Engineer: The starting design is a nanobody against a PilZ domain-containing protein from Bradyrhizobium.

The target sequence is: MEQKGSHSTRIPKSGSISFGHSKADCLIRSISAYGAALDIVGDGKIPDDFALTVIPDGDLRRCAVVWRKDKRIAVAFY

The nanobody sequence is: EVQLVESGGGLVQAGGSLRLSCVASGITVSSRNLAWYRQPPGNERDWVATIRGGLTFYADSVKGRFTVSRDNAKNTLYLQMNSLEPEDTATYYCWDNGLRIWGQGTLVTVSS

How does it sit?

Analyst: Every structure and outcome here is a computed prediction, with nothing measured. Numbering runs sequentially along each chain, without an antibody scheme. The nanobody lies against the target's strand residues A64 to K69 and A76, and loop residues K45, I46, D48, D49 and Y78. All three CDRs take part. From the framework, Y37 hydrogen bonds to the backbone of target R68, E44 forms a salt bridge with target K69, and W47 rests on target V66 and W67.

Engineer: What does T50N do? In CDR2, T50 lies against target V66 and hydrogen bonds to its backbone.

Analyst: The mutant is much less likely to bind, by the model, and has no reliable pose. Asparagine can hydrogen bond too, but its longer, more polar side chain may suit the valine surface poorly.

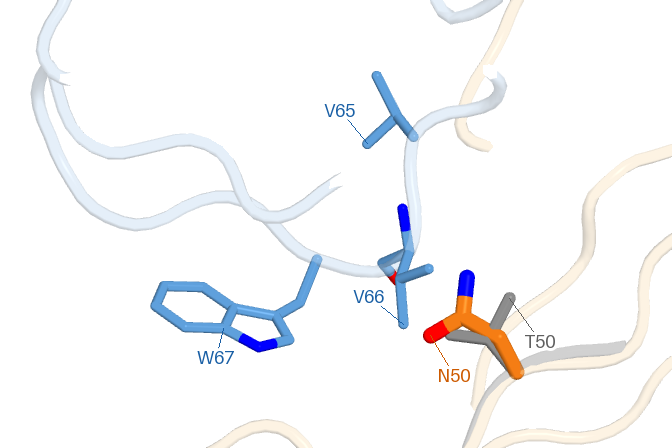
T50N is overlaid on the parent's pose near target V65, V66 and W67, with the old side chain gray, the new one orange and target residues blue. Throughout, dashed lines are the polar contacts of just the one model drawn; some don't hold up in repeat predictions, and the text doesn't count them.

Engineer: And R52L? This CDR2 arginine forms a salt bridge with target D49, touches A64 and Y78, and hydrogen bonds to Y78.

Analyst: It ranks far lower, and the model cannot place it with confidence. Leucine offers a nonpolar surface but lacks arginine's reach and polar tip, which may be what matters.

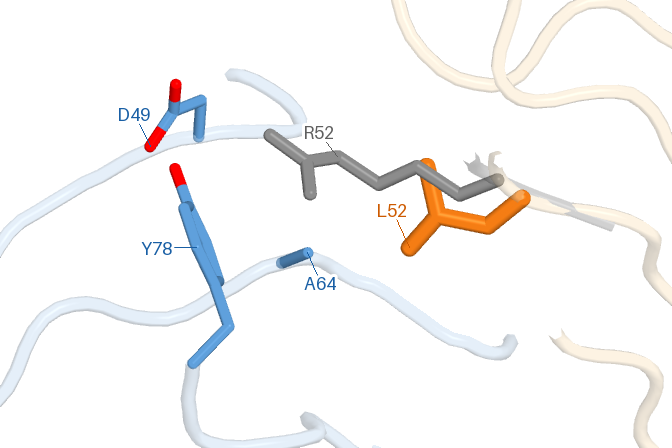
R52L is shown with target D49, A64 and Y78.

Engineer: In CDR1, N33 hydrogen bonds to the backbone of target V65. What about N33D?

Analyst: Binding is predicted to be much weaker, with no dependable pose. Aspartate keeps the shape but cannot donate a hydrogen bond as the amide can, and it probably brings an unwelcome negative charge near target D48.

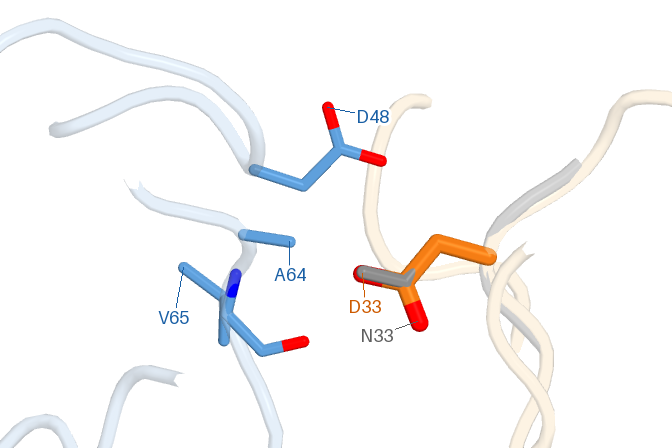
N33D is laid onto the parent's pose beside target D48, A64 and V65.

Engineer: Suppose T50W puts a large ring where the threonine meets target V66.

Analyst: That is predicted to weaken binding greatly, and the placement becomes uncertain. Tryptophan is probably too bulky so close to the strand, and it removes the hydroxyl.

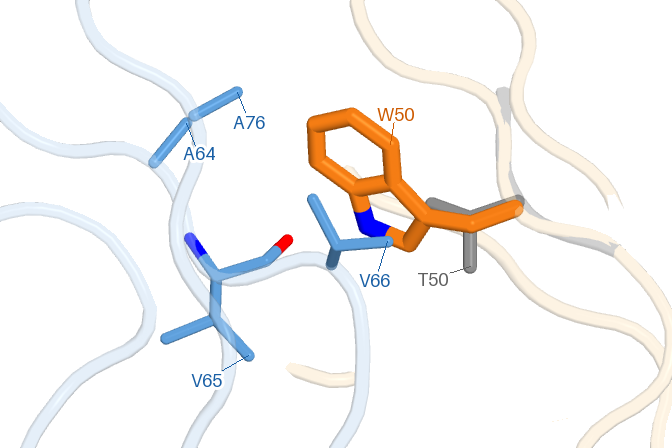
T50W is superimposed on the parent's pose with target A64, V65, V66 and A76.

Engineer: G98 in CDR3 hydrogen bonds through its backbone to target D48. How does G98E fare?

Analyst: It ranks far below the parent sequence and yields no trustworthy complex. Any side chain may crowd this spot or restrict the loop's backbone, and an acid could also repel target D48.

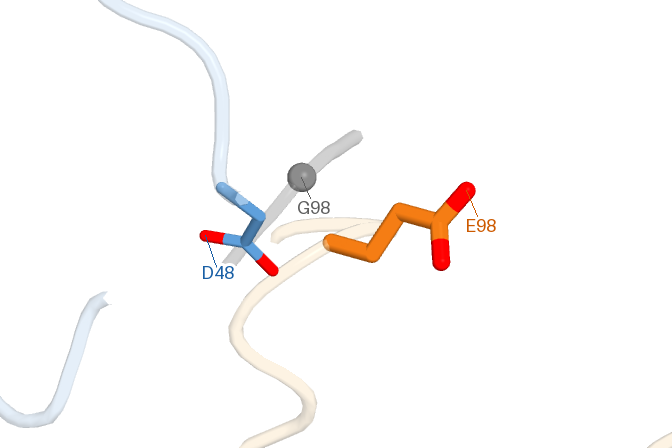
G98E is drawn beside target D48.

Engineer: T50V keeps the branched shape that sits against target V66. What happens?

Analyst: By the model, binding becomes much less likely, and no clear pose emerges. Valine essentially swaps threonine's hydroxyl for a methyl, so the hydrogen bond to the target backbone looks important. With the asparagine and tryptophan results, this suggests the site needs both compact shape and a well-placed hydroxyl.

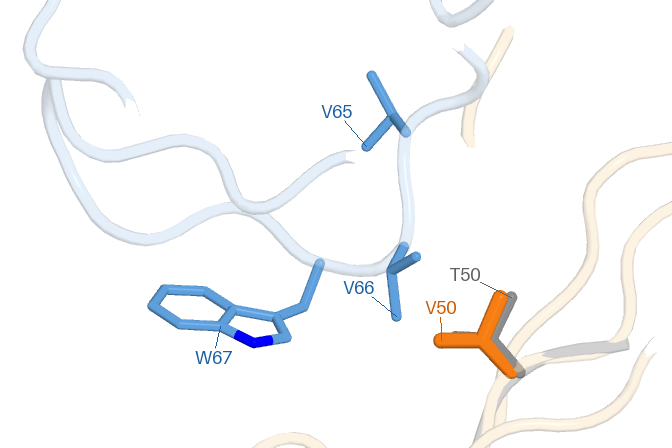
T50V is overlaid on the parent's pose near target V65, V66 and W67.

Engineer: R100 in CDR3 leans on target K45, hydrogen bonds to the backbone of I46, and sits near the like charge of R68. What about R100P?

Analyst: The mutant is predicted to bind far more weakly, and its position is unresolved. Proline removes the charge conflict, but it probably offers too little surface to target K45 and may distort the loop.

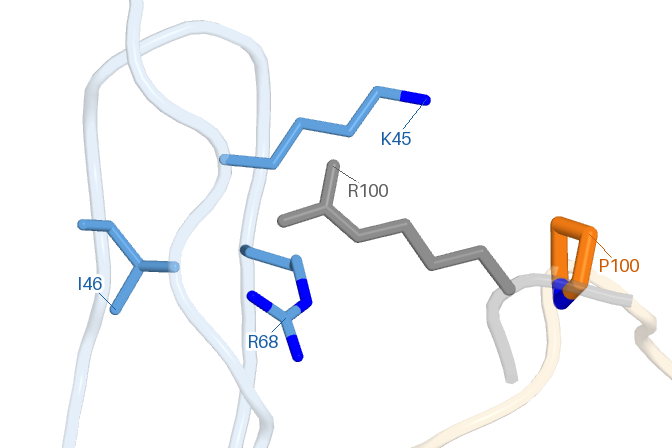
R100P appears with target K45, I46 and R68.

Engineer: F57 in CDR2 covers target V66 and A76. What does F57Y do?

Analyst: It ranks higher and becomes the parent sequence. Y57 covers the same residues, so the aromatic contact with this nonpolar patch survives. No new hydrogen bond appears for the hydroxyl, and the contacts do not explain the gain.

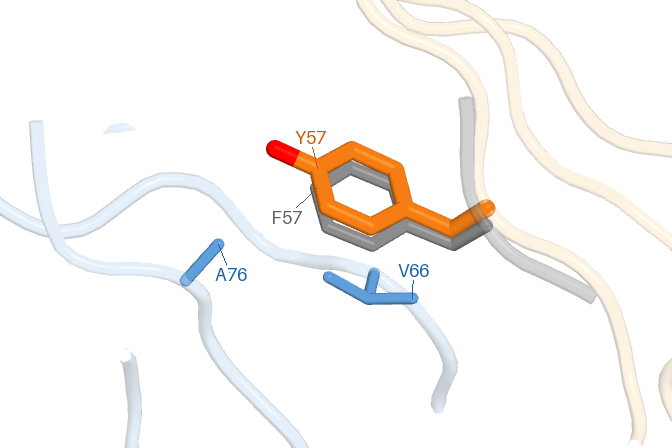
F57Y is shown against target V66 and A76.

Engineer: With Y57 in place, R52 still pairs with target D49 and touches A64 and Y78. How about R52M?

Analyst: This substitution is predicted to weaken binding sharply, leaving no reliable pose. Methionine is long and flexible, yet does no rescue of the loss seen with leucine, suggesting that a nonpolar chain cannot stand in for arginine.

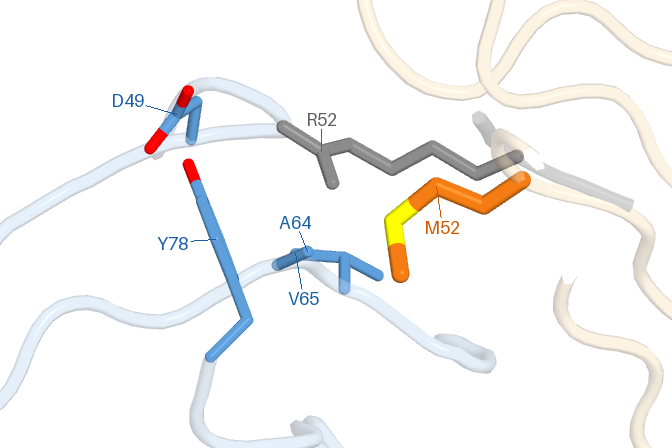
R52M is drawn with target D49, A64, V65 and Y78.

Engineer: What if N33V replaces the amide that bonds to the backbone of target V65?

Analyst: That mutant is far less likely to bind, by the model, which finds no convincing placement. Valine's side chain cannot hydrogen bond. Since it is neutral, charge repulsion cannot be the whole story at this position, and losing the amide is the likelier common cause.

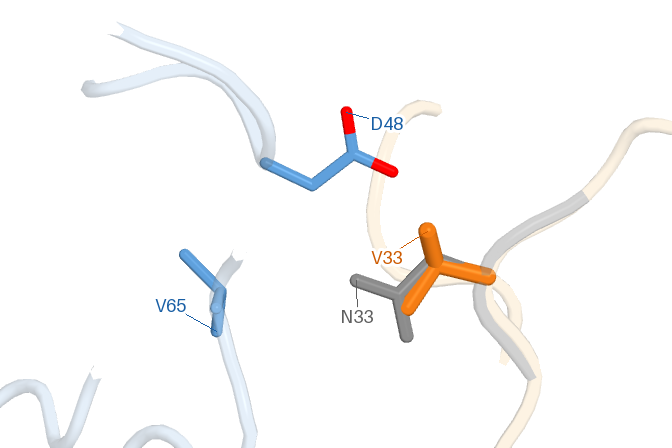
N33V is laid onto the parent's pose beside target D48 and V65.

Engineer: And G98Y, at the glycine whose backbone meets target D48?

Analyst: The ranking falls a long way, and the pose is uncertain. A neutral ring fares badly just as the acid does, which points toward limited room or a backbone shape that favors glycine.

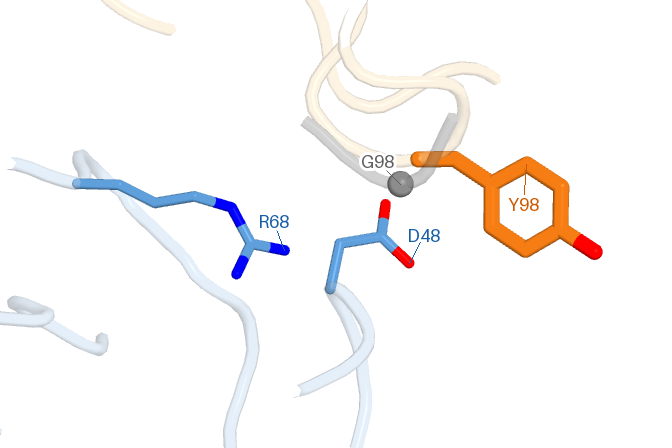
G98Y appears with target D48 and R68.

Engineer: In this parent sequence, R100 touches target K45 and R68, shares their positive charge, and bonds to the backbone of I46. What does R100W do?

Analyst: It is predicted to bind more tightly, so it carries forward along with Y57. W100 lies against target K45 and R68. The bond to target I46 is gone, as is the salt bridge between nanobody R52 and target D49. A broad neutral ring suits the long side chains of lysine and arginine, and plausibly keeps that contact while relieving repulsion. The proline result suggests that removing the charge is not enough.

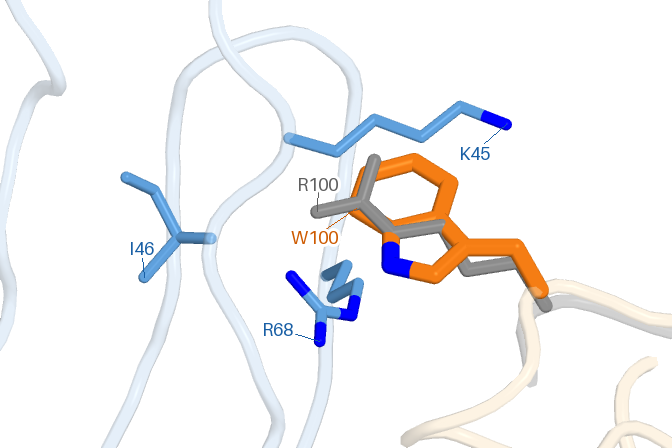
R100W is shown with target K45, I46 and R68.

Engineer: Now R52 touches only target A64. How does R52M fare in this background?

Analyst: It ranks far lower here too, although M52 still touches target A64. The contacts do not explain this, and the salt bridge cannot be the sole reason for the earlier losses, since this parent sequence lacks it. Arginine's charge may still help near the target's acidic loop.

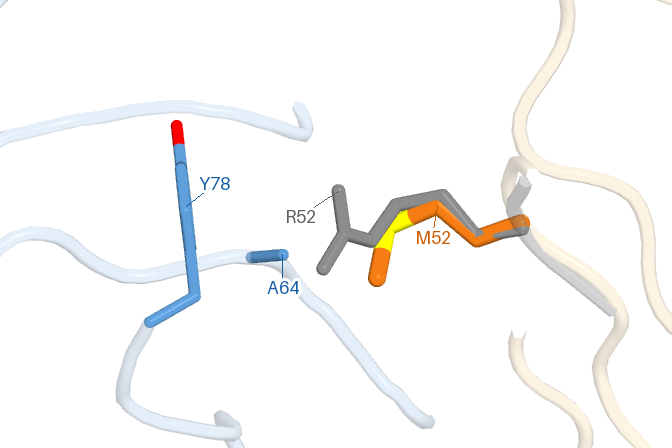
R52M is drawn beside target A64 and Y78.

Engineer: What about Y57R, replacing the ring over target V66 and A76?

Analyst: Much weaker binding is predicted. R57 keeps contact with target V66 but loses A76, and the return of the salt bridge between nanobody R52 and target D49 does not compensate. A flexible, charged chain probably covers this nonpolar patch less well than a ring.

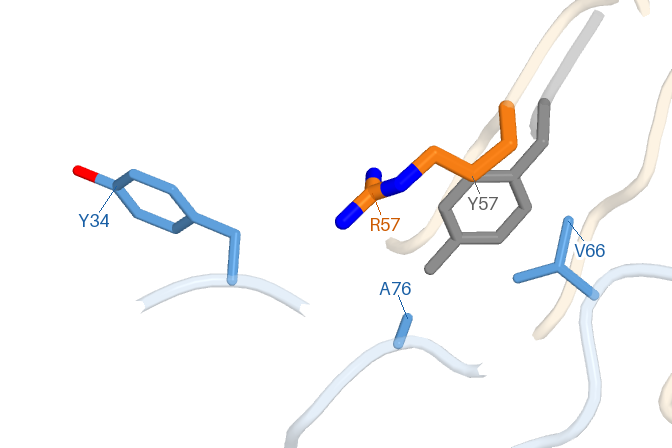
Y57R appears with target Y34, V66 and A76.

Engineer: Y57I puts a branched nonpolar side chain at that same contact with target V66 and A76. How does it compare?

Analyst: By the model it is much less likely to bind, and no dependable complex forms. Being hydrophobic seems insufficient, as isoleucine lacks the reach and flat face shared by phenylalanine and tyrosine.

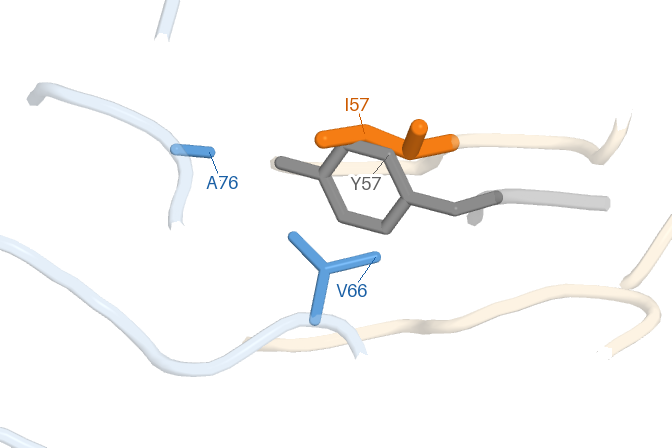
Y57I is shown against target V66 and A76.

Engineer: N97 in CDR3 uses its backbone to hydrogen bond with target R68. What does N97S do?

Analyst: It is predicted to weaken binding greatly, with the pose left in doubt. Serine could make the same backbone bond, so the contact alone does not account for this. The asparagine side chain may help hold the loop in shape.

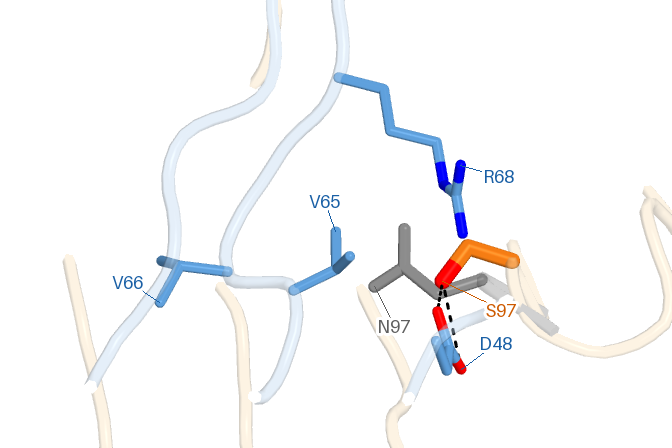
N97S is drawn with target D48, V65, V66 and R68.

Engineer: N33 now touches target D48 as well as bonding to the backbone of V65. And N33T?

Analyst: The mutant ranks far below the parent sequence and cannot be placed reliably. Threonine is neutral and polar, but its hydroxyl may not reach where the amide does. That fits the aspartate and valine results.

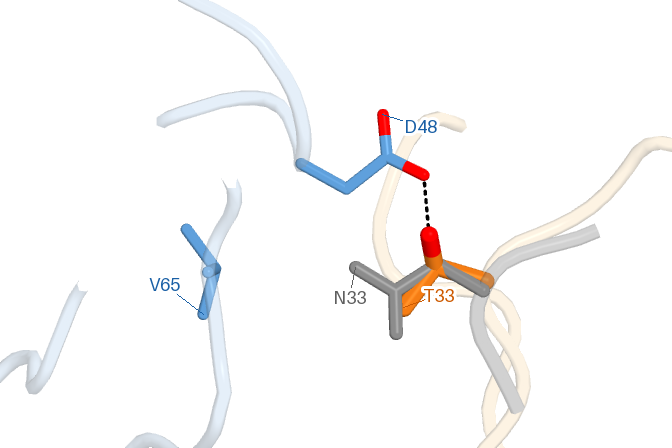
N33T is superimposed on the parent's pose near target D48 and V65.

Engineer: Which design comes out best overall?

Analyst: F57Y/R100W ranks far higher than the start, and its interface is predicted with confidence. It also shows a salt bridge from framework D46 to target K69.

Its sequence is: EVQLVESGGGLVQAGGSLRLSCVASGITVSSRNLAWYRQPPGNERDWVATIRGGLTYYADSVKGRFTVSRDNAKNTLYLQMNSLEPEDTATYYCWDNGLWIWGQGTLVTVSS

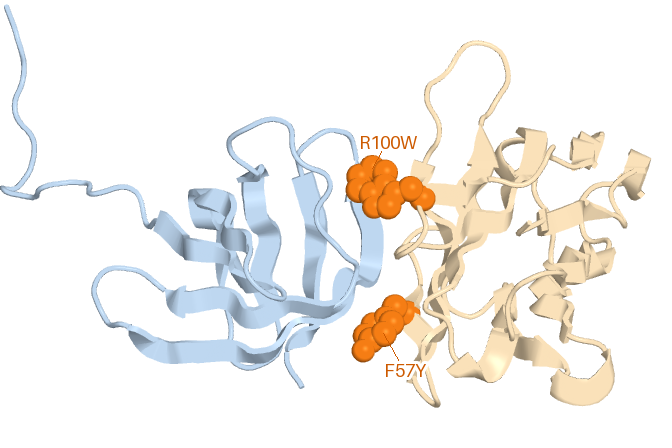
The whole final complex shows the target in pale blue, the nanobody in pale orange and the side chains that differ from the start as orange spheres.

Engineer: So what does this target want from a binder?

Analyst: The predictions favor precisely fitted polar side chains along the target's strand backbone, with nanobody N33 at target V65 and T50 at target V66. They favor an aromatic ring at nanobody position 57, preferably tyrosine, over target V66 and A76, and tryptophan at position 100 against target K45 and R68. They also favor keeping nanobody R52, N97 and G98, though the reasons there are less certain. Framework Y37, E44, D46 and W47 contribute contacts, but no mutant tests them.

The predictions argue against even close substitutes at nanobody positions 33, 50 and 97, nonpolar replacements at 52, nonaromatic ones at 57, large side chains at 98 and proline at 100. The modelled gains come from aromatic side chains on surfaces the nanobody already touches, with its hydrogen bonds to the target's strand left intact.